Client: The target is a bacterial CSD domain-containing protein: MSDVKIDGTVKWFNPRKGYGFIATPDGRDIFVHYSSISGDGYKTLAEGDSVIFDIVEGDKGLRAENVIPKSASTTEEPVTEEQATEEVES

The starting nanobody, numbered sequentially, is: QVQLQESGGGLVQPGGSLRLSCTASESLFDMSPIGWYRQISGKERELVARIWGDGSNIDYSDSVKGRFTITRDNTKNTVYLQMNSLKRGDTAVYYCNAALPSGYGYDTIWGQGTQVTVSS

A model of the two together, with the target as the first chain:
Amino acid sequence: MSDVKIDGTVKWFNPRKGYGFIATPDGRDIFVHYSSISGDGYKTLAEGDSVIFDIVEGDKGLRAENVIPKSASTTEEPVTEEQATEEVES
Amino acid sequence: QVQLQESGGGLVQPGGSLRLSCTASESLFDMSPIGWYRQISGKERELVARIWGDGSNIDYSDSVKGRFTITRDNTKNTVYLQMNSLKRGDTAVYYCNAALPSGYGYDTIWGQGTQVTVSS
Repeated sequence: MSDVKIDGTVKWFNPRKGYGFIATPDGRDIFVHYSSISGDGYKTLAEGDSVIFDIVEGDKGLRAENVIPKSASTTEEPVTEEQATEEVES
Repeated sequence: QVQLQESGGGLVQPGGSLRLSCTASESLFDMSPIGWYRQISGKERELVARIWGDGSNIDYSDSVKGRFTITRDNTKNTVYLQMNSLKRGDTAVYYCNAALPSGYGYDTIWGQGTQVTVSS
């Protein structure tokens, strides 16, 4: 079982190039590609973000996968006002 | 192929200063992090200072904080390590390295090293 989630802090992320590095508490810097960021919408990270993620071994060494912000930096919009309320008449 | 060349090492008295240079054979823009490591004789190579991106985030080891400063000059493809208040314990071979993104990962590039000797 090698899927233990790891806490980390984004050291740097280049949104134009789609990659960066996440620092672990044990002093490693783990490569992250934008495609490994979980969530809806715009997949990016900001320097200083707290994240949780998996470490996997790839062809060029360790990389992060399933990267999730620990604290919601983006609140998901309420969806309670779905179109159902628009059908009040008719 | 990207290459790194260190320079600026030498012999200096305790309390003295040196500036190391690490010049890349290509543009620095795609390289992050870029850093200095040192190997004290009989010990494993250790981080000294590391600069991320365009310089907004910098790591220093505790042993050099307040004495060493890392900077980068993209117009010269060079990263500098200004070493002040040098101590005998700073004697080491200093290596420059950089990470270059490659596919779904990155390559690490090392220079050949430059000797710094602090002795009276």

Consultant: All structures and binding effects here are computed predictions, with no experimental measurements behind them.

Client: What do the replacements P101R and Y106K in the binder's CDR3 loop do?

Consultant: They are predicted to diminish binding. Both add positive charge, but neither design has a dependable placement on the target, so contacts cannot explain why.

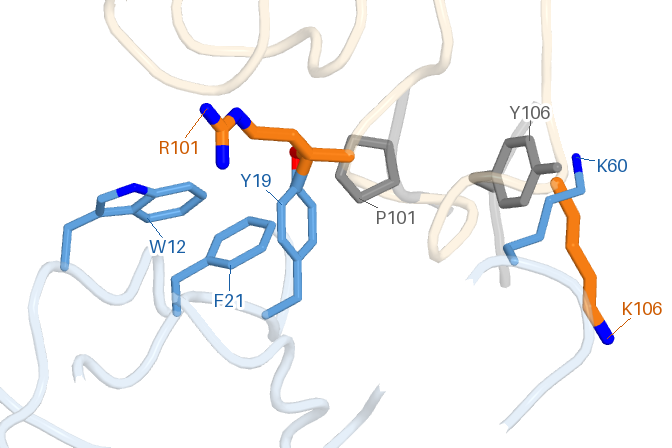
P101R and Y106K, with the old binder overlaid on the new pose, old side chains gray, new ones orange, and target Trp12, Tyr19, Phe21 and Lys60 blue. Only one of the repeated predictions is pictured each time, with dashes for its possible hydrogen bonds; some don't hold up in repeat predictions, and the text doesn't count them.

Client: And G105Y in the same loop?

Consultant: Predicted binding is about unchanged. With either flexible glycine or bulky tyrosine, the binder's position is uncertain.

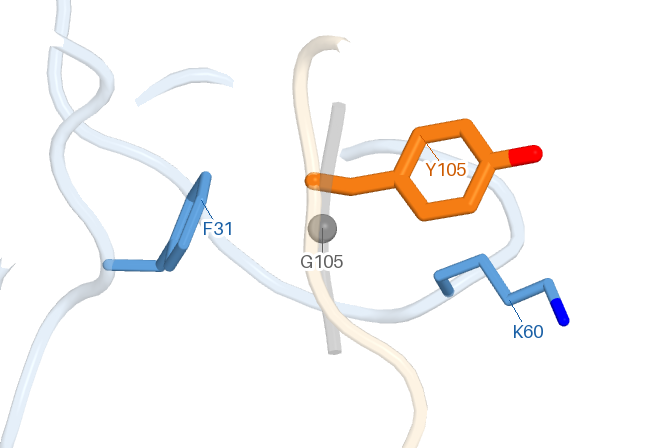
G105Y with target Phe31 and Lys60.

Client: What about S102N, also in CDR3?

Consultant: This exchange of polar side chains leaves expected binding much the same, and the pose unresolved.

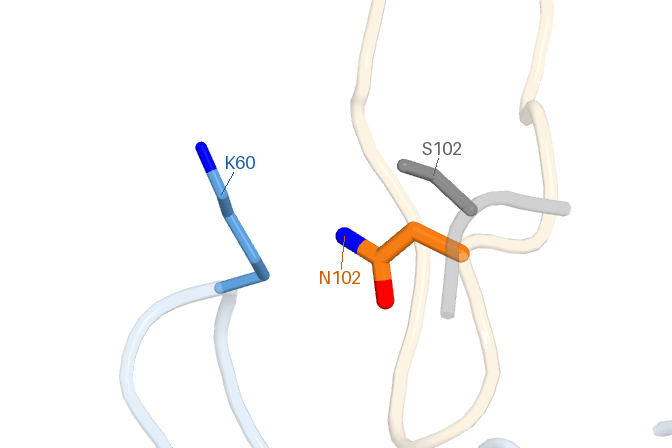
S102N with target Lys60.

Client: How do G53W and N57R fare in CDR2?

Consultant: The pair is predicted to diminish binding. Both add bulk, but without a trustworthy pose the cause is unclear.

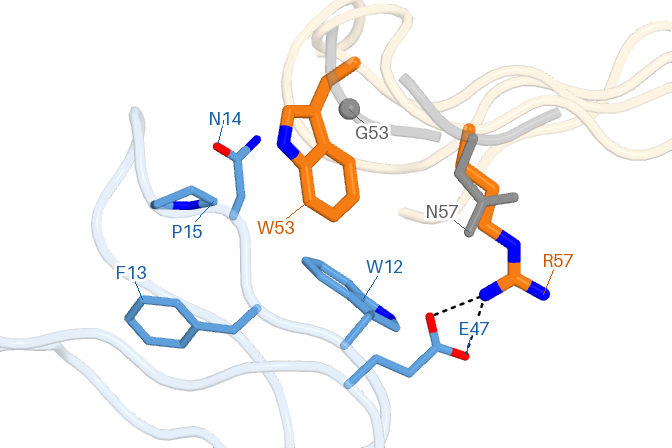
G53W and N57R, the old binder overlaid on the new pose, with target Trp12, Phe13, Asn14, Pro15 and Glu47.

Client: And P101I with D107E in CDR3?

Consultant: Computed binding hardly moves. There are still no reliable contacts to interpret, and the starting design remains the baseline.

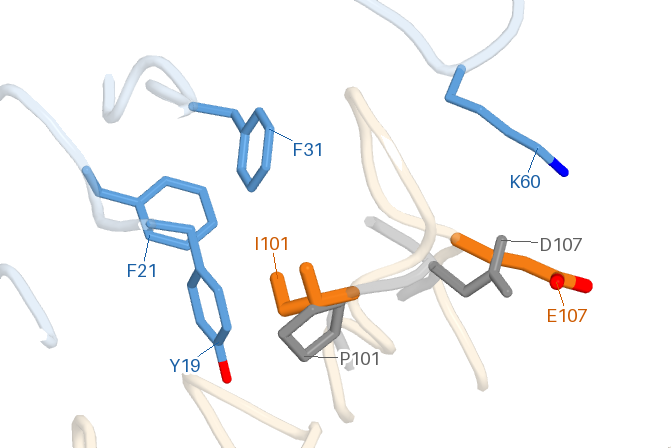
P101I and D107E with target Tyr19, Phe21, Phe31 and Lys60.

Client: What happens with I58L in CDR2 and A99R in CDR3?

Consultant: They are predicted to boost binding, and both enter the baseline. A credible pose emerges, with binder Arg99 against target Phe21 and binder Leu58 making no lasting contact. Arginine's long side chain may reach an aromatic surface that alanine cannot, though the trial does not separate the replacements.

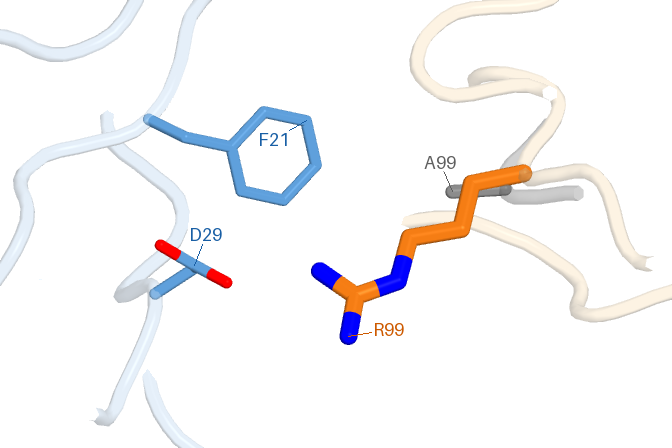
A99R with target Phe21 and Asp29.

Client: From there, what does N57E in CDR2 do?

Consultant: It is predicted to diminish binding sharply. Binder Asn57 hydrogen-bonds to the target's Lys11 backbone and Glu47, whereas the variant has no dependable pose. Glutamate lacks asparagine's hydrogen-bond donor and probably repels Glu47.

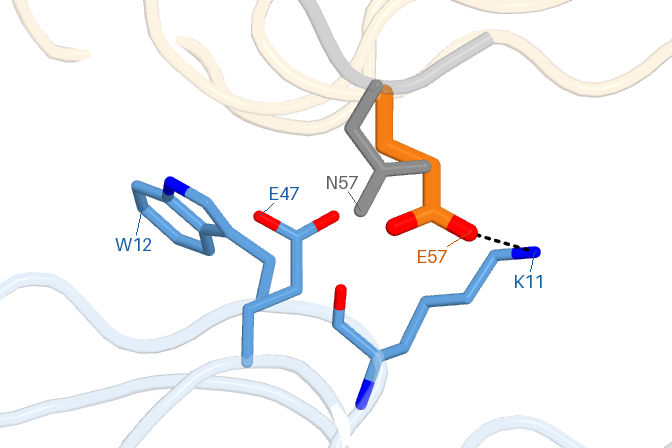
N57E with target Lys11, Trp12 and Glu47.

Client: How about R50T in CDR2 with R99L in CDR3?

Consultant: These are predicted to diminish binding greatly. In the baseline, binder Arg50 forms a salt bridge with target Asp29, and binder Arg99 lies on target Phe21. With shorter, neutral residues the pose becomes uncertain, suggesting that at least one arginine matters.

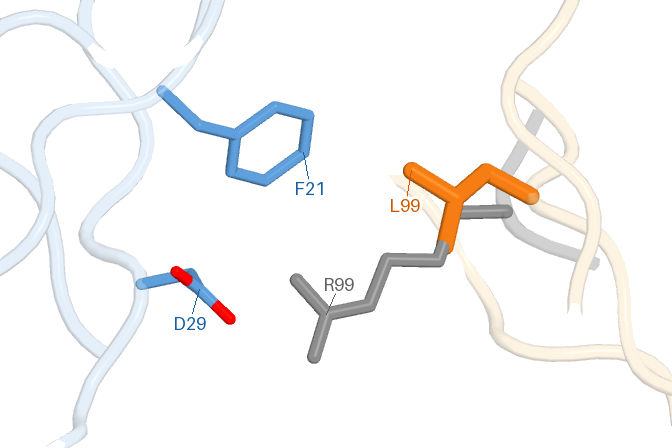
R99L, the variant overlaid on the earlier pose, with target Phe21 and Asp29.

Client: And S32K in CDR1 with Y104N in CDR3?

Consultant: The prediction is that they diminish binding steeply. Binder Ser32 rests against target Trp12, and binder Tyr104 against target His33; afterward, no pose is convincing. Lysine may fit poorly, or asparagine may be a poor substitute for an aromatic ring.

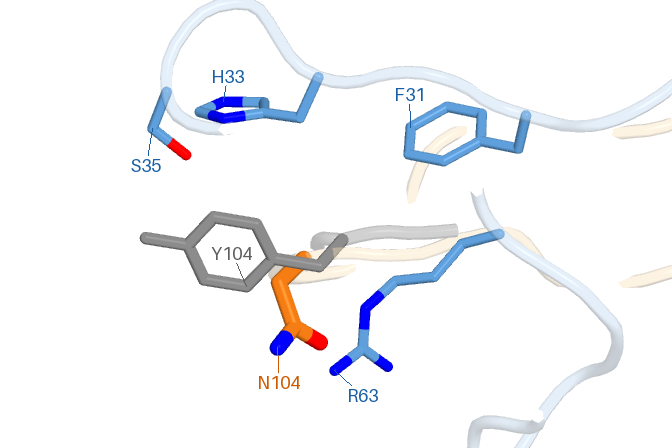
Y104N with target Phe31, His33, Ser35 and Arg63.

Client: What does F29D in CDR1 do alone?

Consultant: It is predicted to boost binding and joins the baseline. Neither residue consistently touches the target, so direct contacts do not explain the gain.

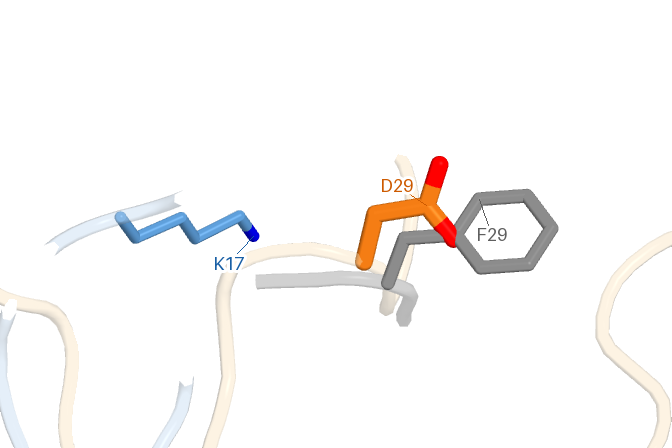
F29D with target Lys17.

Client: What about P33W in CDR1 and S102Q in CDR3?

Consultant: Together they are predicted to diminish binding severely. Binder Pro33 grazes target Phe21, and binder Ser102 hydrogen-bonds to target Lys60. The variant cannot be placed reliably, perhaps because larger side chains crowd either site.

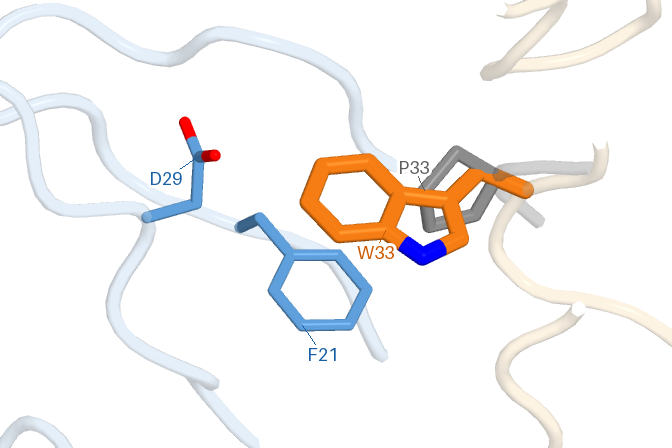
P33W, the variant overlaid on the earlier pose, with target Phe21 and Asp29.

Client: How do G103W and Y106V fare in CDR3?

Consultant: This pair is predicted to diminish binding sharply. Binder Gly103 skims target Phe31, while binder Tyr106 sits against target Phe21 and Phe31. The new pose is doubtful: tryptophan may need too much room, or valine may cover those rings poorly.

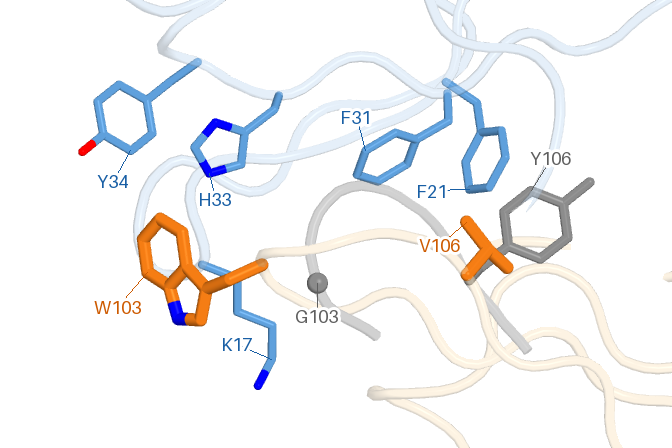
G103W and Y106V with target Lys17, Phe21, Phe31, His33 and Tyr34.

Client: And S32Y in CDR1 with G53K in CDR2?

Consultant: They are predicted to diminish binding greatly. Binder Ser32 packs against target Trp12, which binder Gly53 just brushes. The variant has no clear placement, possibly because space around that ring is limited.

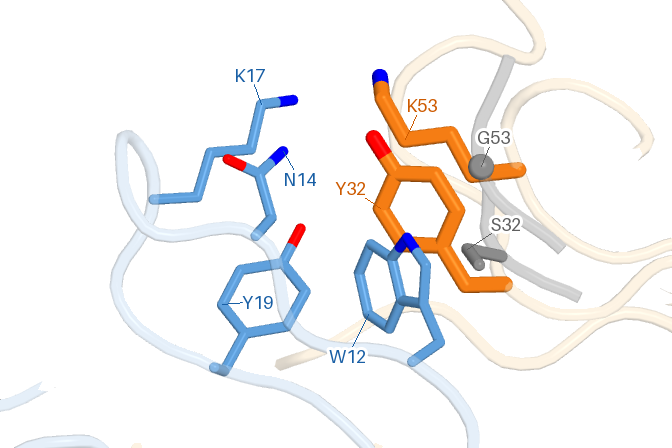
S32Y and G53K with target Trp12, Asn14, Lys17 and Tyr19.

Client: What comes of S32P and I34M in CDR1?

Consultant: They are predicted to boost binding, and both are carried forward. Binder Pro32 trades serine's packing on target Trp12 for light contact with Trp12 and Tyr19; position 34 has no steady contact before or after. Nearby, binder Asp30 swaps its salt bridge with target Lys17 for packing, and gains a backbone hydrogen bond to target Asn14 and a hydrogen bond to target Tyr19. Either replacement may be reshaping the loop.

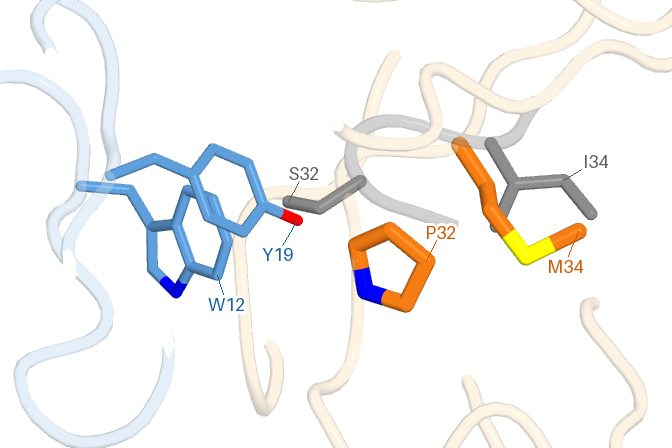
S32P and I34M with target Trp12 and Tyr19.

Client: What about Y104D and Y106W in CDR3?

Consultant: The combination is predicted to diminish binding. Binder position 104 gives up packing on target His33 for a backbone hydrogen bond to target Arg63. Binder Trp106 still meets target Phe21 and Phe31 and adds Gly61. The new contacts may not repay the lost ring at 104, though tryptophan could also be responsible.

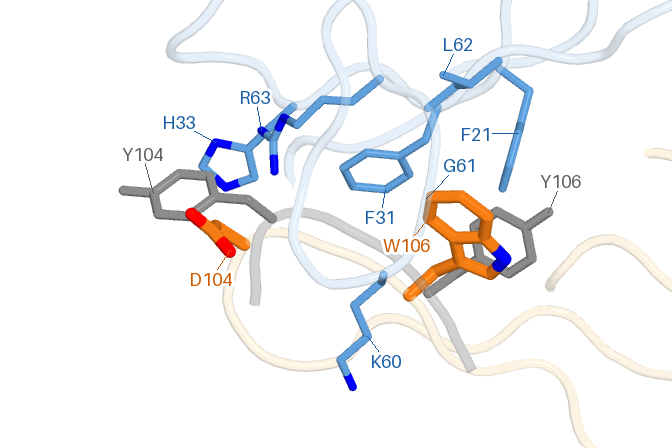
Y104D and Y106W with target Phe21, Phe31, His33, Gly61 and Arg63.

Client: And P33D in CDR1 with G105Y in CDR3?

Consultant: These are predicted to diminish binding steeply. Binder Pro33 now nestles against target Trp12 and Phe21, and binder Gly105 lightly touches target Phe31 and Lys60. The variant lacks a reliable pose, and placing a charge against aromatic rings is plausibly costly. G105Y is neutral in the poorly placed starting design, but that does not clear it here.

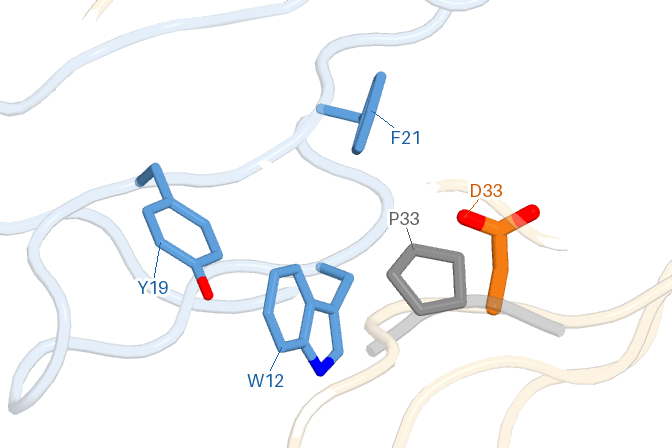
P33D with target Trp12, Tyr19 and Phe21.

Client: How about D30S in CDR1 with R99Q in CDR3?

Consultant: They are predicted to diminish binding. Binder Ser30 keeps the contacts with target Asn14 and Lys17 but loses the hydrogen bond to Tyr19. Binder Gln99 stays on target Phe21 and adds a backbone hydrogen bond to Tyr19, but lacks the salt bridge that arginine makes with target Asp29 in this baseline. Either loss could contribute.

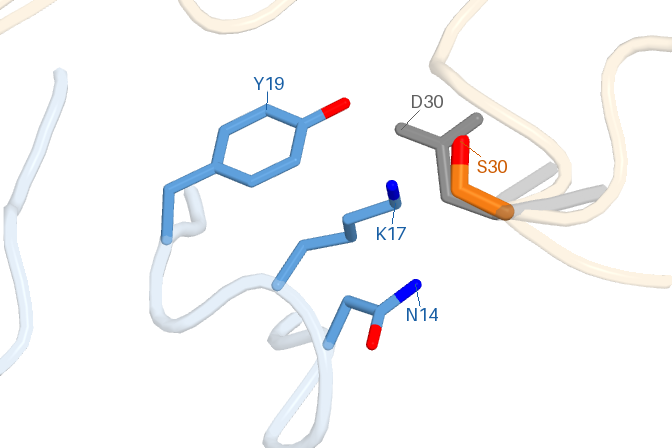
D30S with target Asn14, Lys17 and Tyr19.

Client: What do S56G and D59G do in CDR2?

Consultant: The two are predicted to diminish binding severely. Binder position 56 goes from hydrogen-bonding to target Glu47 to scarcely reaching it. Removing binder Asp59 ends a like-charge approach to target Asp29, but also a salt bridge with target Lys11, and binder Arg99 loses its bridge too. Two glycines may also loosen the loop.

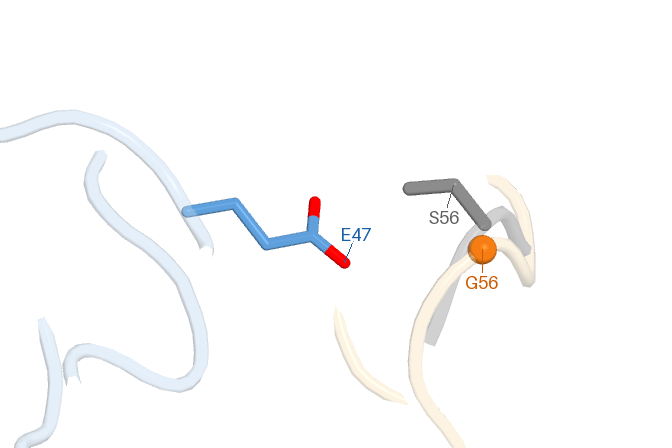
S56G with target Glu47.

Client: And S56Y in CDR2 with T108N in CDR3?

Consultant: They are predicted to boost binding and enter the baseline. The contacts do not show why: binder Tyr56 loses serine's hydrogen bond to target Glu47, position 108 has no lasting contact either way, and binder Asp30 loses its bond to target Tyr19. Both bonds therefore seem dispensable.

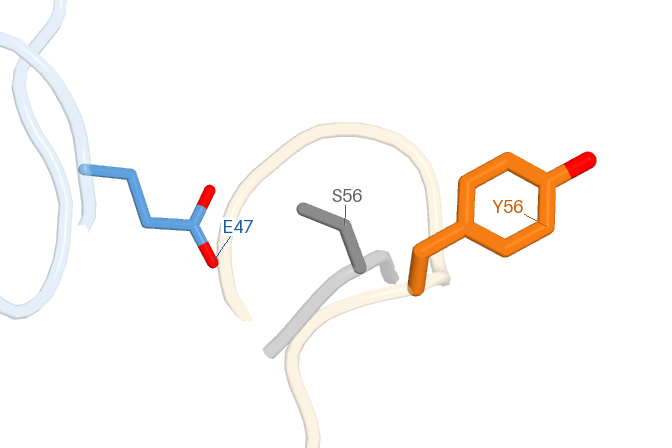
S56Y with target Glu47.

Client: Which design is best overall?

Consultant: The one carrying F29D, S32P, I34M, S56Y, I58L, A99R and T108N. Together they are predicted to boost binding greatly over the start, with moderate confidence in the modelled interface: QVQLQESGGGLVQPGGSLRLSCTASESLDDMPPMGWYRQISGKERELVARIWGDGYNLDYSDSVKGRFTITRDNTKNTVYLQMNSLKRGDTAVYYCNARLPSGYGYDNIWGQGTQVTVSS

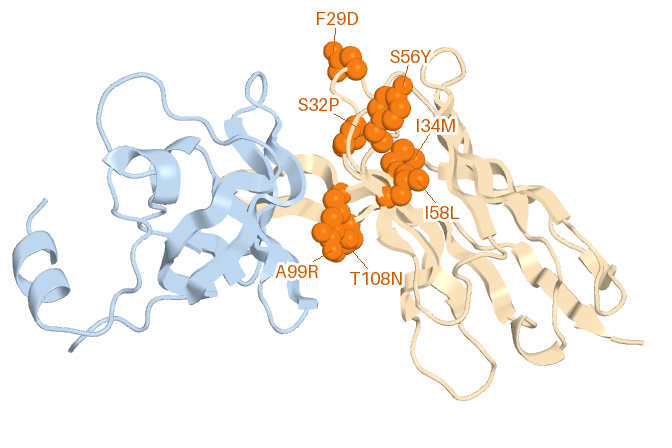
The final complex, with the target pale blue, the binder pale orange and side chains that differ from the start as orange spheres.

Client: What does this target want from a binder?

Consultant: The predictions favor covering its aromatic surface with rings and long side chains. Binder Pro33 and Trp52 meet target Trp12 and Phe21, binder Arg99 meets target Phe21, and binder Tyr106 spans target Phe21 and Phe31. Binder Pro101 and Tyr104 rest on target Tyr19 and His33, respectively.

Around that surface, they favor matched polar partners. Binder Arg50, Asp59 and Asp107 form salt bridges with target Asp29, Lys11 and Lys60, respectively. Binder Ser102 hydrogen-bonds to target Lys60, and binder Asp30 engages target Asn14 and Lys17. The clearest single-replacement evidence at a contact supports the neutral amide of binder Asn57 beside target Lys11 and Glu47.

The predictions argue against glutamate at binder position 57. More tentatively, because these changes come in pairs, they discourage bulk at 32, 33, 53 and 103, charge at 33, losing the rings at 104 and 106, and removing the charges at 50, 59 and 99.